Scientist: The binder covers a surface made of helices near the target's N-terminus, a neighbouring strand and a loop. The target is a nuclear transport factor 2 family protein from Staphylococcaceae, and the binder is a 93-residue minibinder.

Target sequence: MPHVHLLAAWQNNNIEKIKEIIDKNVQTNIIYDDGIKYEQGYDEFIAGIQRCLDETKSSNLEWQFDVMHKTERGTANVVIIKISRGDEHYNVSEKAALCIFTFETVGEKDRKLIRAYVEKGVANN

Starting binder: NRGRLEADKVLYQEVIALLNQRLSILQNEKDLEKIIAKLKLIEERPYWKLFVEKLKVDTTIENPEDDILIAKFYIAQMKKFLFFTEKALRRLN

Structure prediction before any mutation:
């Protein structure tokens, strides 16, 4: 289950494993809190993840992942995930990132993230 | 209802215990054949089978480093589910 590998690496701040799971030709669309959409490639997407990991590592918060839906389109897996942060009592931030991740088999056996659509700053409810 | 919440609570508690056993085996045993044998005993447990079915868990061992990260991820998820299940049970009192 490729999304589990990605989220496990994310939770453990393992950027090198994240880099392996994300396809070098990944296509991403990220909507920030101001509503502006940015199309980003691999380097920008990885840099954004690294910043989020660094920010969370310097806090007393932990990542929370809510897998909301899993479906498929042919050989592609499409997963809807809400990503947020919370304390040890699961008091979460008011805002979350709503993500649609698409994984596809690249090469012989590895499924990689080939597409990401991210809505930052949505209500965490 | 209370019955479903209590069943879920037991499931999450048992799965956390089994995941911690799995994590310990992966972290402390170096011989792959011994790892596989010990994990098979866990995988035959009824609550492990129910966990696998409910969450569509892939039980294939790929490599110990990745499997450790995945075990830690599921422990965190089960602890979250347990926390909210216990909170819901307290509201019914």
């Amino acid at each position: 289950m490729p999304h589990v590998h990605l989220l496990a690496a994310w939770q453990n701040n393992n950027i090198e494993k994240i880099k392996e799971i994300i396809d070098k030709n990944v296509q991403t669309n990220i909507i920030y809190d101001d509503g502006i959409k940015y199309e980003q490639g691999y380097d920008e997407f990885i840099a954004g993840i690294q910043r989020c990991l660094d920010e969370t590592k310097s806090s007393n918060l932990e990542w929370q992942f809510d897998v909301m839906h899993k479906t498929e389109r042919g050989t592609a897996n499409v997963v809807i995930i809400k990503i947020s942060r919370g304390d040890e009592h699961y008091n979460v931030s008011e805002k979350a990132a709503l993500c649609i991740f698409t994984f596809e088999t690249v090469g012989e056996k590895d499924r990689k993230l080939i597409r990401a659509y991210v809505e930052k700053g949505v209500a965490n409810n | 209802n209370r019955g479903r919440l209590e069943a879920d609570k037991v499931l999450y508690q048992e799965v956390i215990a089994l995941l911690n056993q799995r994590l310990s085996i992966l972290q402390n045993e170096k011989d792959l054949e011994k790892i596989i044998a010990k994990l098979k005993l866990i995988e035959e447990r009824p609550y492990w089978k129910l966990f696998v079915e409910k969450l569509k868990v892939d039980t294939t061992i790929e490599n110990p480093e990745d499997d450790i990260l995945i075990a830690k991820f599921y422990i965190a998820q089960m602890k979250k589910f347990l926390f909210f299940t216990e909170k819901a049970l307290r509201r019914l009192n």

How do the two meet?

Colleague: Mainly through the binder's fourth helix. It lies across the target's helical residues from V4 to K17, then F65 and D66 in the strand, and H89 and Y90 in the loop. All the structures and binding changes here are computed predictions, not measurements.

Scientist: What does D66E/K79W do to the starting binder?

Colleague: Predicted affinity falls, so the start remains the running best. Binder E66 keeps the salt bridge to target K17 and adds a hydrogen bond to target H5, while W79, like the lysine, only grazes target Y90. Elsewhere, binder F73 gains packing with target F65, and binder F83 loses it with H89. These mixed changes don't clearly explain the loss.

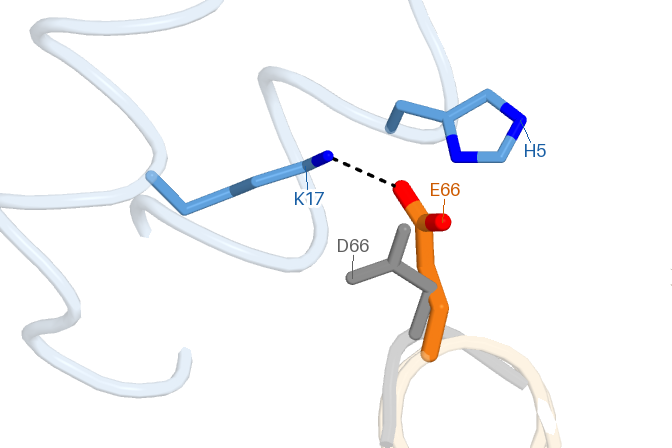
D66E is shown with target H5 and K17, with the old side chain gray, the new one orange and target residues blue. Throughout, dashed lines are the polar contacts of just the one model drawn; the discussion ignores those that don't recur across predictions.

Scientist: And K56D, in a binder loop?

Colleague: It is predicted to strengthen binding and becomes the running best. The lysine hardly reaches target M1 and K70, whereas aspartate forms a salt bridge with K70. Replacing a like charge with an opposite one probably accounts for the gain.

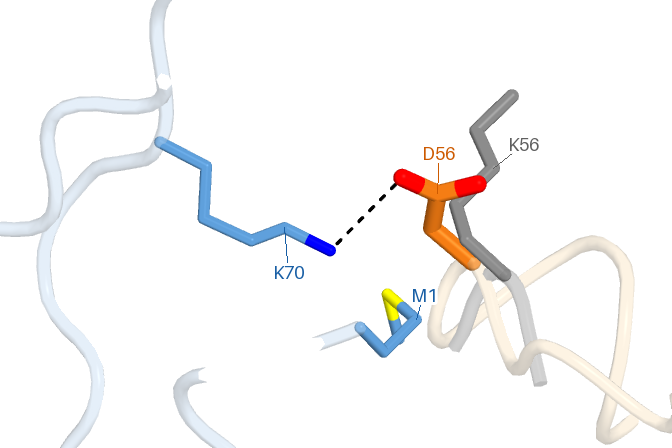
K56D is shown with target M1 and K70.

Scientist: What about E62Q?

Colleague: Predicted affinity is about the same, and the mutation is not kept. Either side chain in this binder loop only brushes target H5, so the charge seems to matter little.

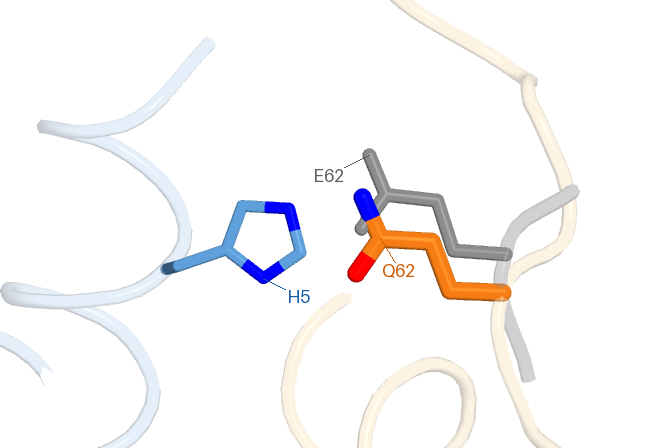
E62Q is shown beside target H5.

Scientist: How does K80Y fare on the fourth helix?

Colleague: It is expected to hurt, so lysine stays. Binder K80 forms a hydrogen bond to the backbone of target F65 and a salt bridge with target D66. Tyrosine rests against target Q64 and Y90 but makes neither polar link, and binder F83 loses target H89. Packing apparently cannot replace those links.

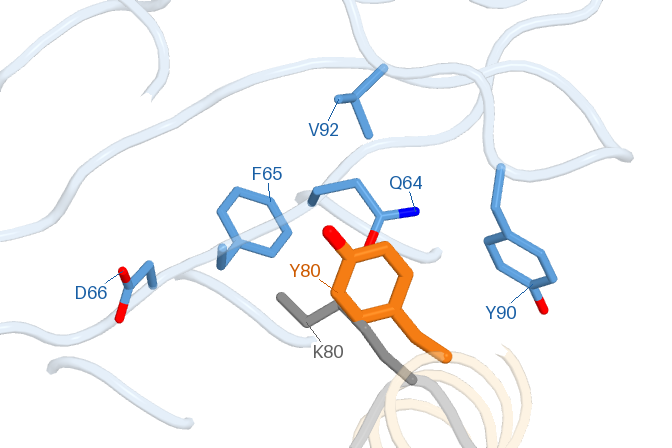
K80Y is shown among target Q64, F65, D66, Y90 and V92.

Scientist: What happens with I70L/Q77Y?

Colleague: There is a large predicted loss, and neither is kept. Binder L70 covers target V4 and H5 as isoleucine does. Y77, however, gives up glutamine's hydrogen bond to the target F65 backbone, and binder K80 loses its bond there too. The bulky ring may disturb this contact with the strand, though the leucine could also contribute.

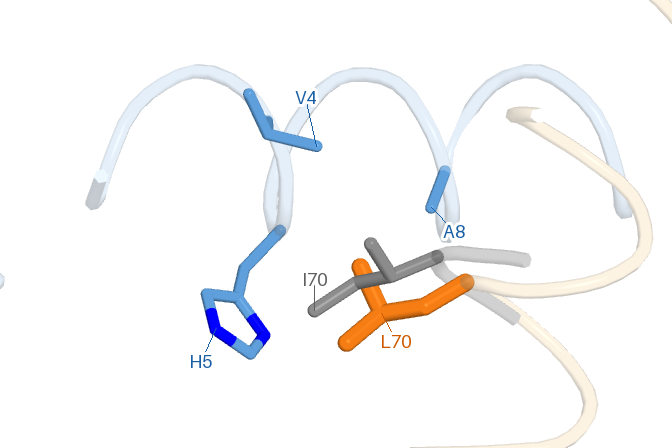
I70L is shown with target V4, H5 and A8.

Scientist: And F73Q/K80R?

Colleague: Predicted affinity falls sharply, leaving the running best unchanged. This variant cannot be placed reliably on the target, so its contacts are unknown. Binder F73 normally lies against target V4, L7, A8 and F65. A polar glutamine plausibly suits that hydrophobic patch poorly, but this pair alone cannot assign blame.

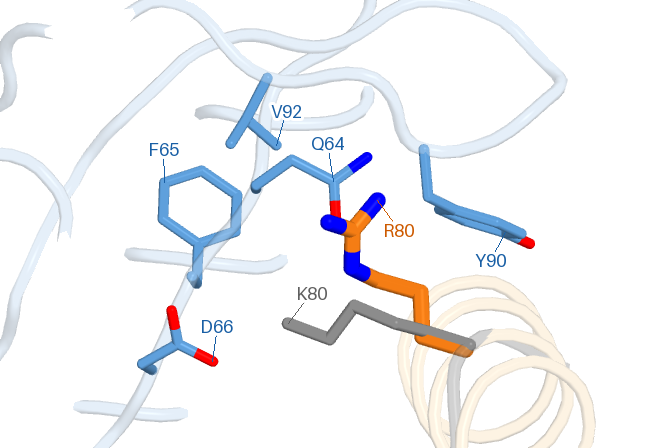
K80R is shown with target Q64, F65, D66, Y90 and V92, with the variant laid onto the earlier design's pose.

Scientist: What about F73Y/K80R?

Colleague: Predicted affinity rises, and both join K56D in the running best. Binder Y73 covers the same hydrophobic patch. R80 retains lysine's links to target F65, D66 and Y90 and adds packing against Q64. Either mutation could supply the gain. Since this variant and the previous one differ only at binder position 73, that large loss points to glutamine replacing an aromatic ring.

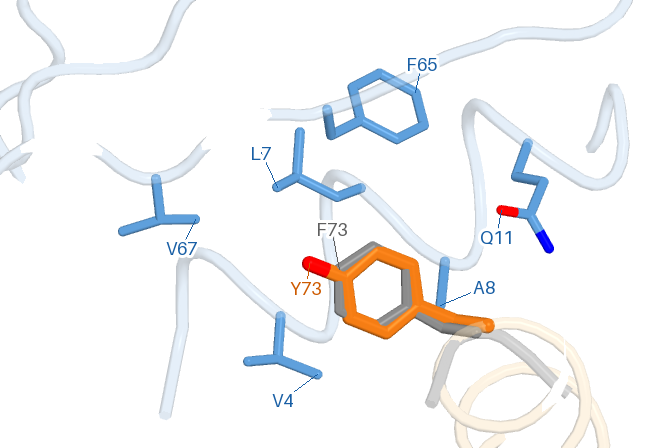
F73Y is shown among target V4, L7, A8, Q11, F65 and V67.

Scientist: What does D56Y do?

Colleague: It is predicted to weaken binding, so aspartate stays. Binder D56 touches target M1 and pairs with target K70, while tyrosine finds no lasting contact. Binder K72 also trades a backbone hydrogen bond with target Q11 for packing against N12. The result again suggests that a negative charge suits position 56.

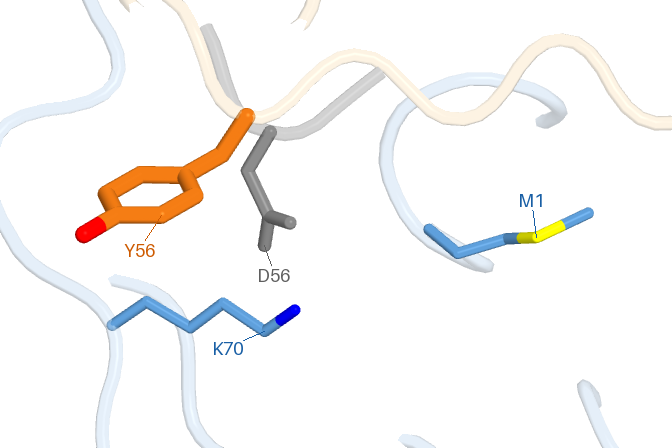
D56Y is shown with target M1 and K70.

Scientist: How about L55F/I70V?

Colleague: That is a predicted gain, and both enter the running best. Binder position 55, on the third helix, only skims target K70 before and after, and V70 meets target V4 and H5 just as isoleucine does. The contacts don't explain the gain or show which mutation matters.

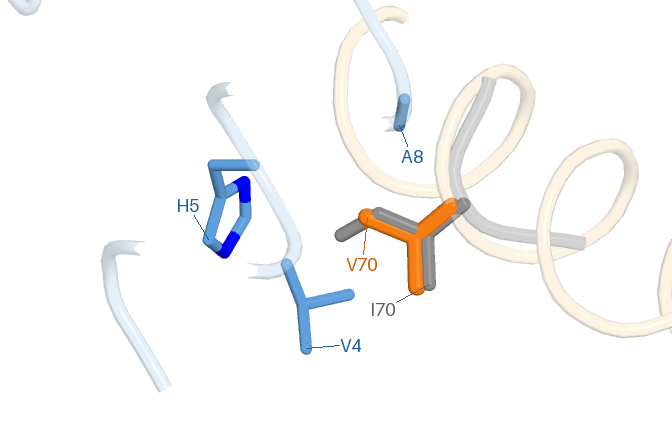
I70V is shown with target V4, H5 and A8.

Scientist: And Q77V?

Colleague: Predicted affinity decreases, so glutamine stays. Valine's side chain cannot make the hydrogen bond to the target F65 backbone and holds no stable contact. Binder Y73 also loses its packing with F65. Position 77 seems to need a polar group that reaches the strand.

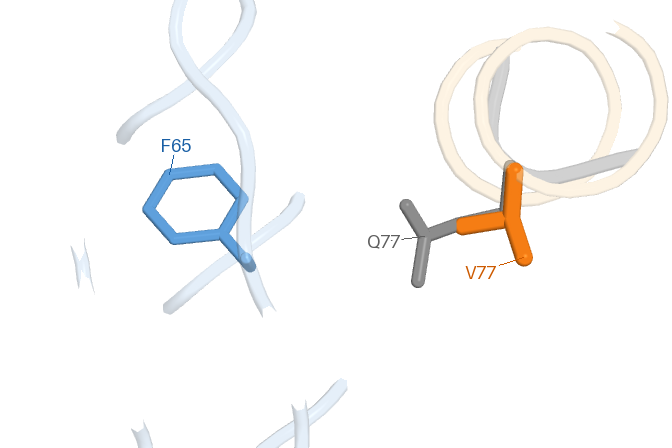
Q77V is shown beside target F65.

Scientist: What comes of D58L/F83V?

Colleague: The pair is expected to hurt and is dropped. Binder loop residue 58 goes from grazing target M1 to packing against H5, and binder K87 gains a hydrogen bond to the target H89 backbone. But V83 reaches only target Y90, where phenylalanine spans H89 too, and binder V70 loses target H5. The lost ring may be responsible, though it is not isolated here.

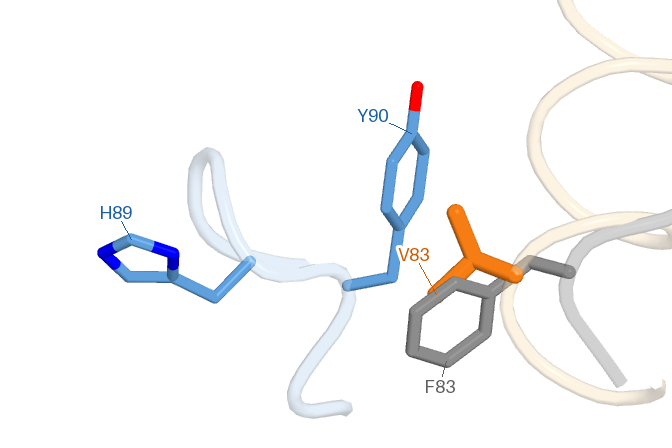
F83V is shown with target H89 and Y90.

Scientist: And D58K/K79R?

Colleague: Predicted affinity holds roughly level, and neither is carried forward. Binder positions 58 and 79 remain at the fringe, scarcely meeting target M1 and Y90 respectively, which may be why even a charge reversal is tolerated.

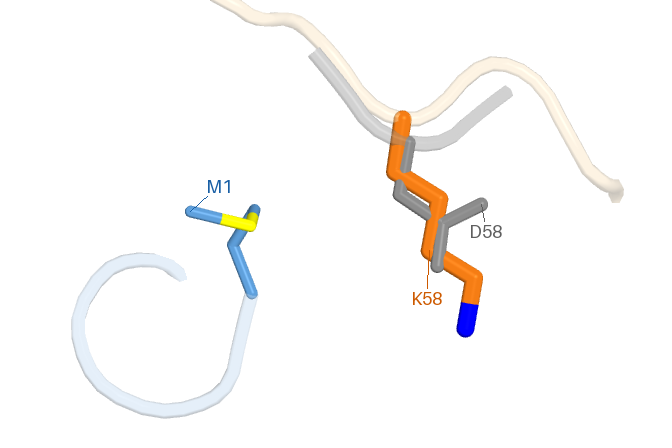
D58K is shown beside target M1.

Scientist: How does V70L/F83E compare?

Colleague: Predicted affinity decreases steeply, so the running best stands. Binder L70 still meets target V4 and H5, and K72 gains contact with target N12. However, E83 loses target H89, and binder F84 comes away from Y90. A carboxylate is probably a poor substitute for a ring here. Both variants with binder L70 show large predicted losses, so leucine may share the blame.

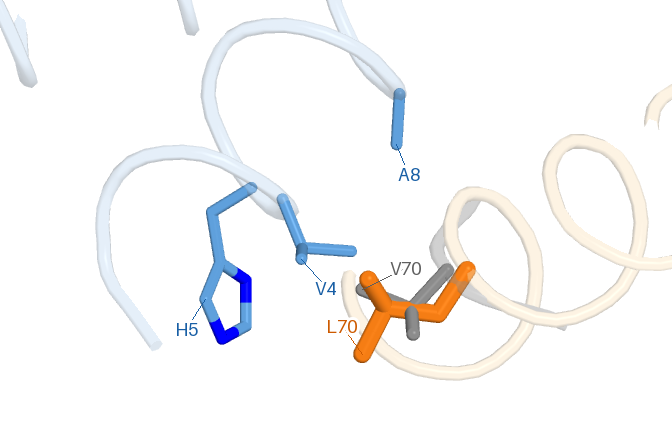
V70L is shown with target V4, H5 and A8.

Scientist: What about L69Q/R80Y?

Colleague: It gives a predicted loss and is set aside. Binder Q69 keeps target N12 and exchanges packing against A8 for contact and a hydrogen bond with N14. Y80 again lacks the bond to target F65 and the salt bridge with target D66. Given K80Y alone, that is the likelier cause, and the effect of L69Q remains open.

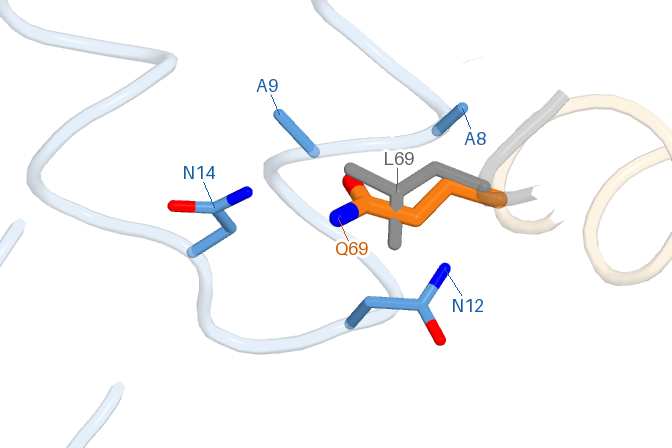
L69Q is shown among target A8, A9, N12 and N14.

Scientist: What does F83Q do?

Colleague: It is predicted to weaken binding, so phenylalanine stays. Glutamine keeps target Y90 but loses H89, as valine and glutamate do. This single mutation supports the idea that a broad ring is useful for spanning both loop residues.

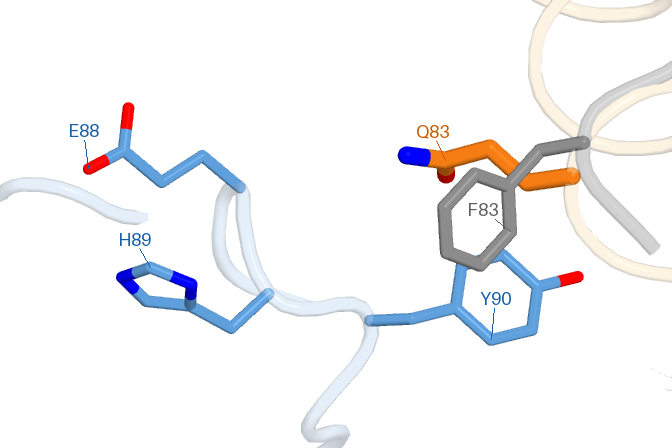
F83Q is shown with target E88, H89 and Y90.

Scientist: And F84L?

Colleague: Predicted affinity is essentially unchanged, and F84 is retained. Leucine gives up the ring's contact with target Y90, so that contact appears dispensable.

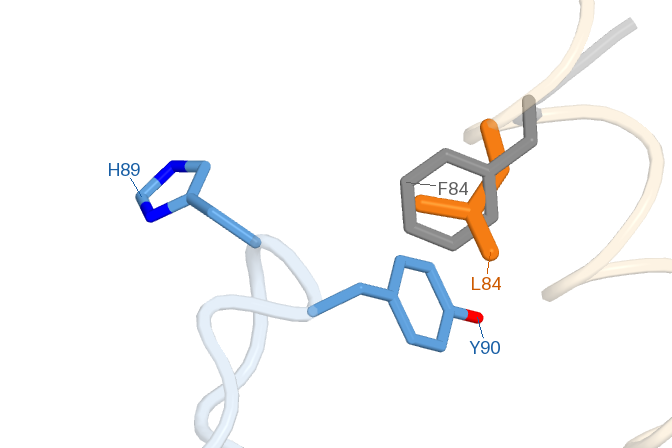
F84L is shown with target H89 and Y90.

Scientist: Which design is best overall?

Colleague: The one carrying L55F/K56D/I70V/F73Y/K80R. Its predicted affinity is far above that of the start, and its interface is modelled with confidence.

Final binder: NRGRLEADKVLYQEVIALLNQRLSILQNEKDLEKIIAKLKLIEERPYWKLFVEKFDVDTTIENPEDDILVAKYYIAQMKRFLFFTEKALRRLN

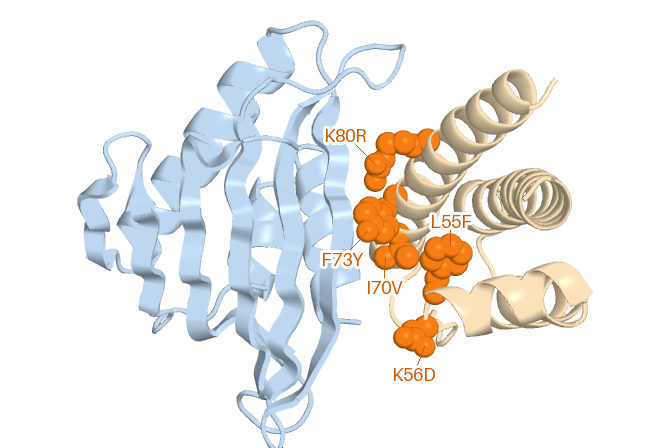
The final complex is shown with the target pale blue, the binder pale orange and side chains that differ from the start as orange spheres.

Scientist: So what does this target want from a binder?

Colleague: The predictions favor an aromatic ring at binder position 73, over target V4, L7, A8 and F65, and phenylalanine at 83, across target H89 and Y90. Between them, they favor glutamine at 77 and a long, positive side chain at 80, both bonding to the target F65 backbone, with the latter also pairing with target D66. Aspartate at binder position 56 complements target K70. Binder F55 and V70 are supported only as a pair, as is the choice of Y73 and R80 over phenylalanine and lysine.

They argue against glutamine at binder position 73, tyrosine at 56 or 80, and losing the hydrogen bond at 77 or the ring at 83. Leucine at 70 is suspect, though never isolated. Binder positions 58, 62 and 84 look more forgiving for some substitutions.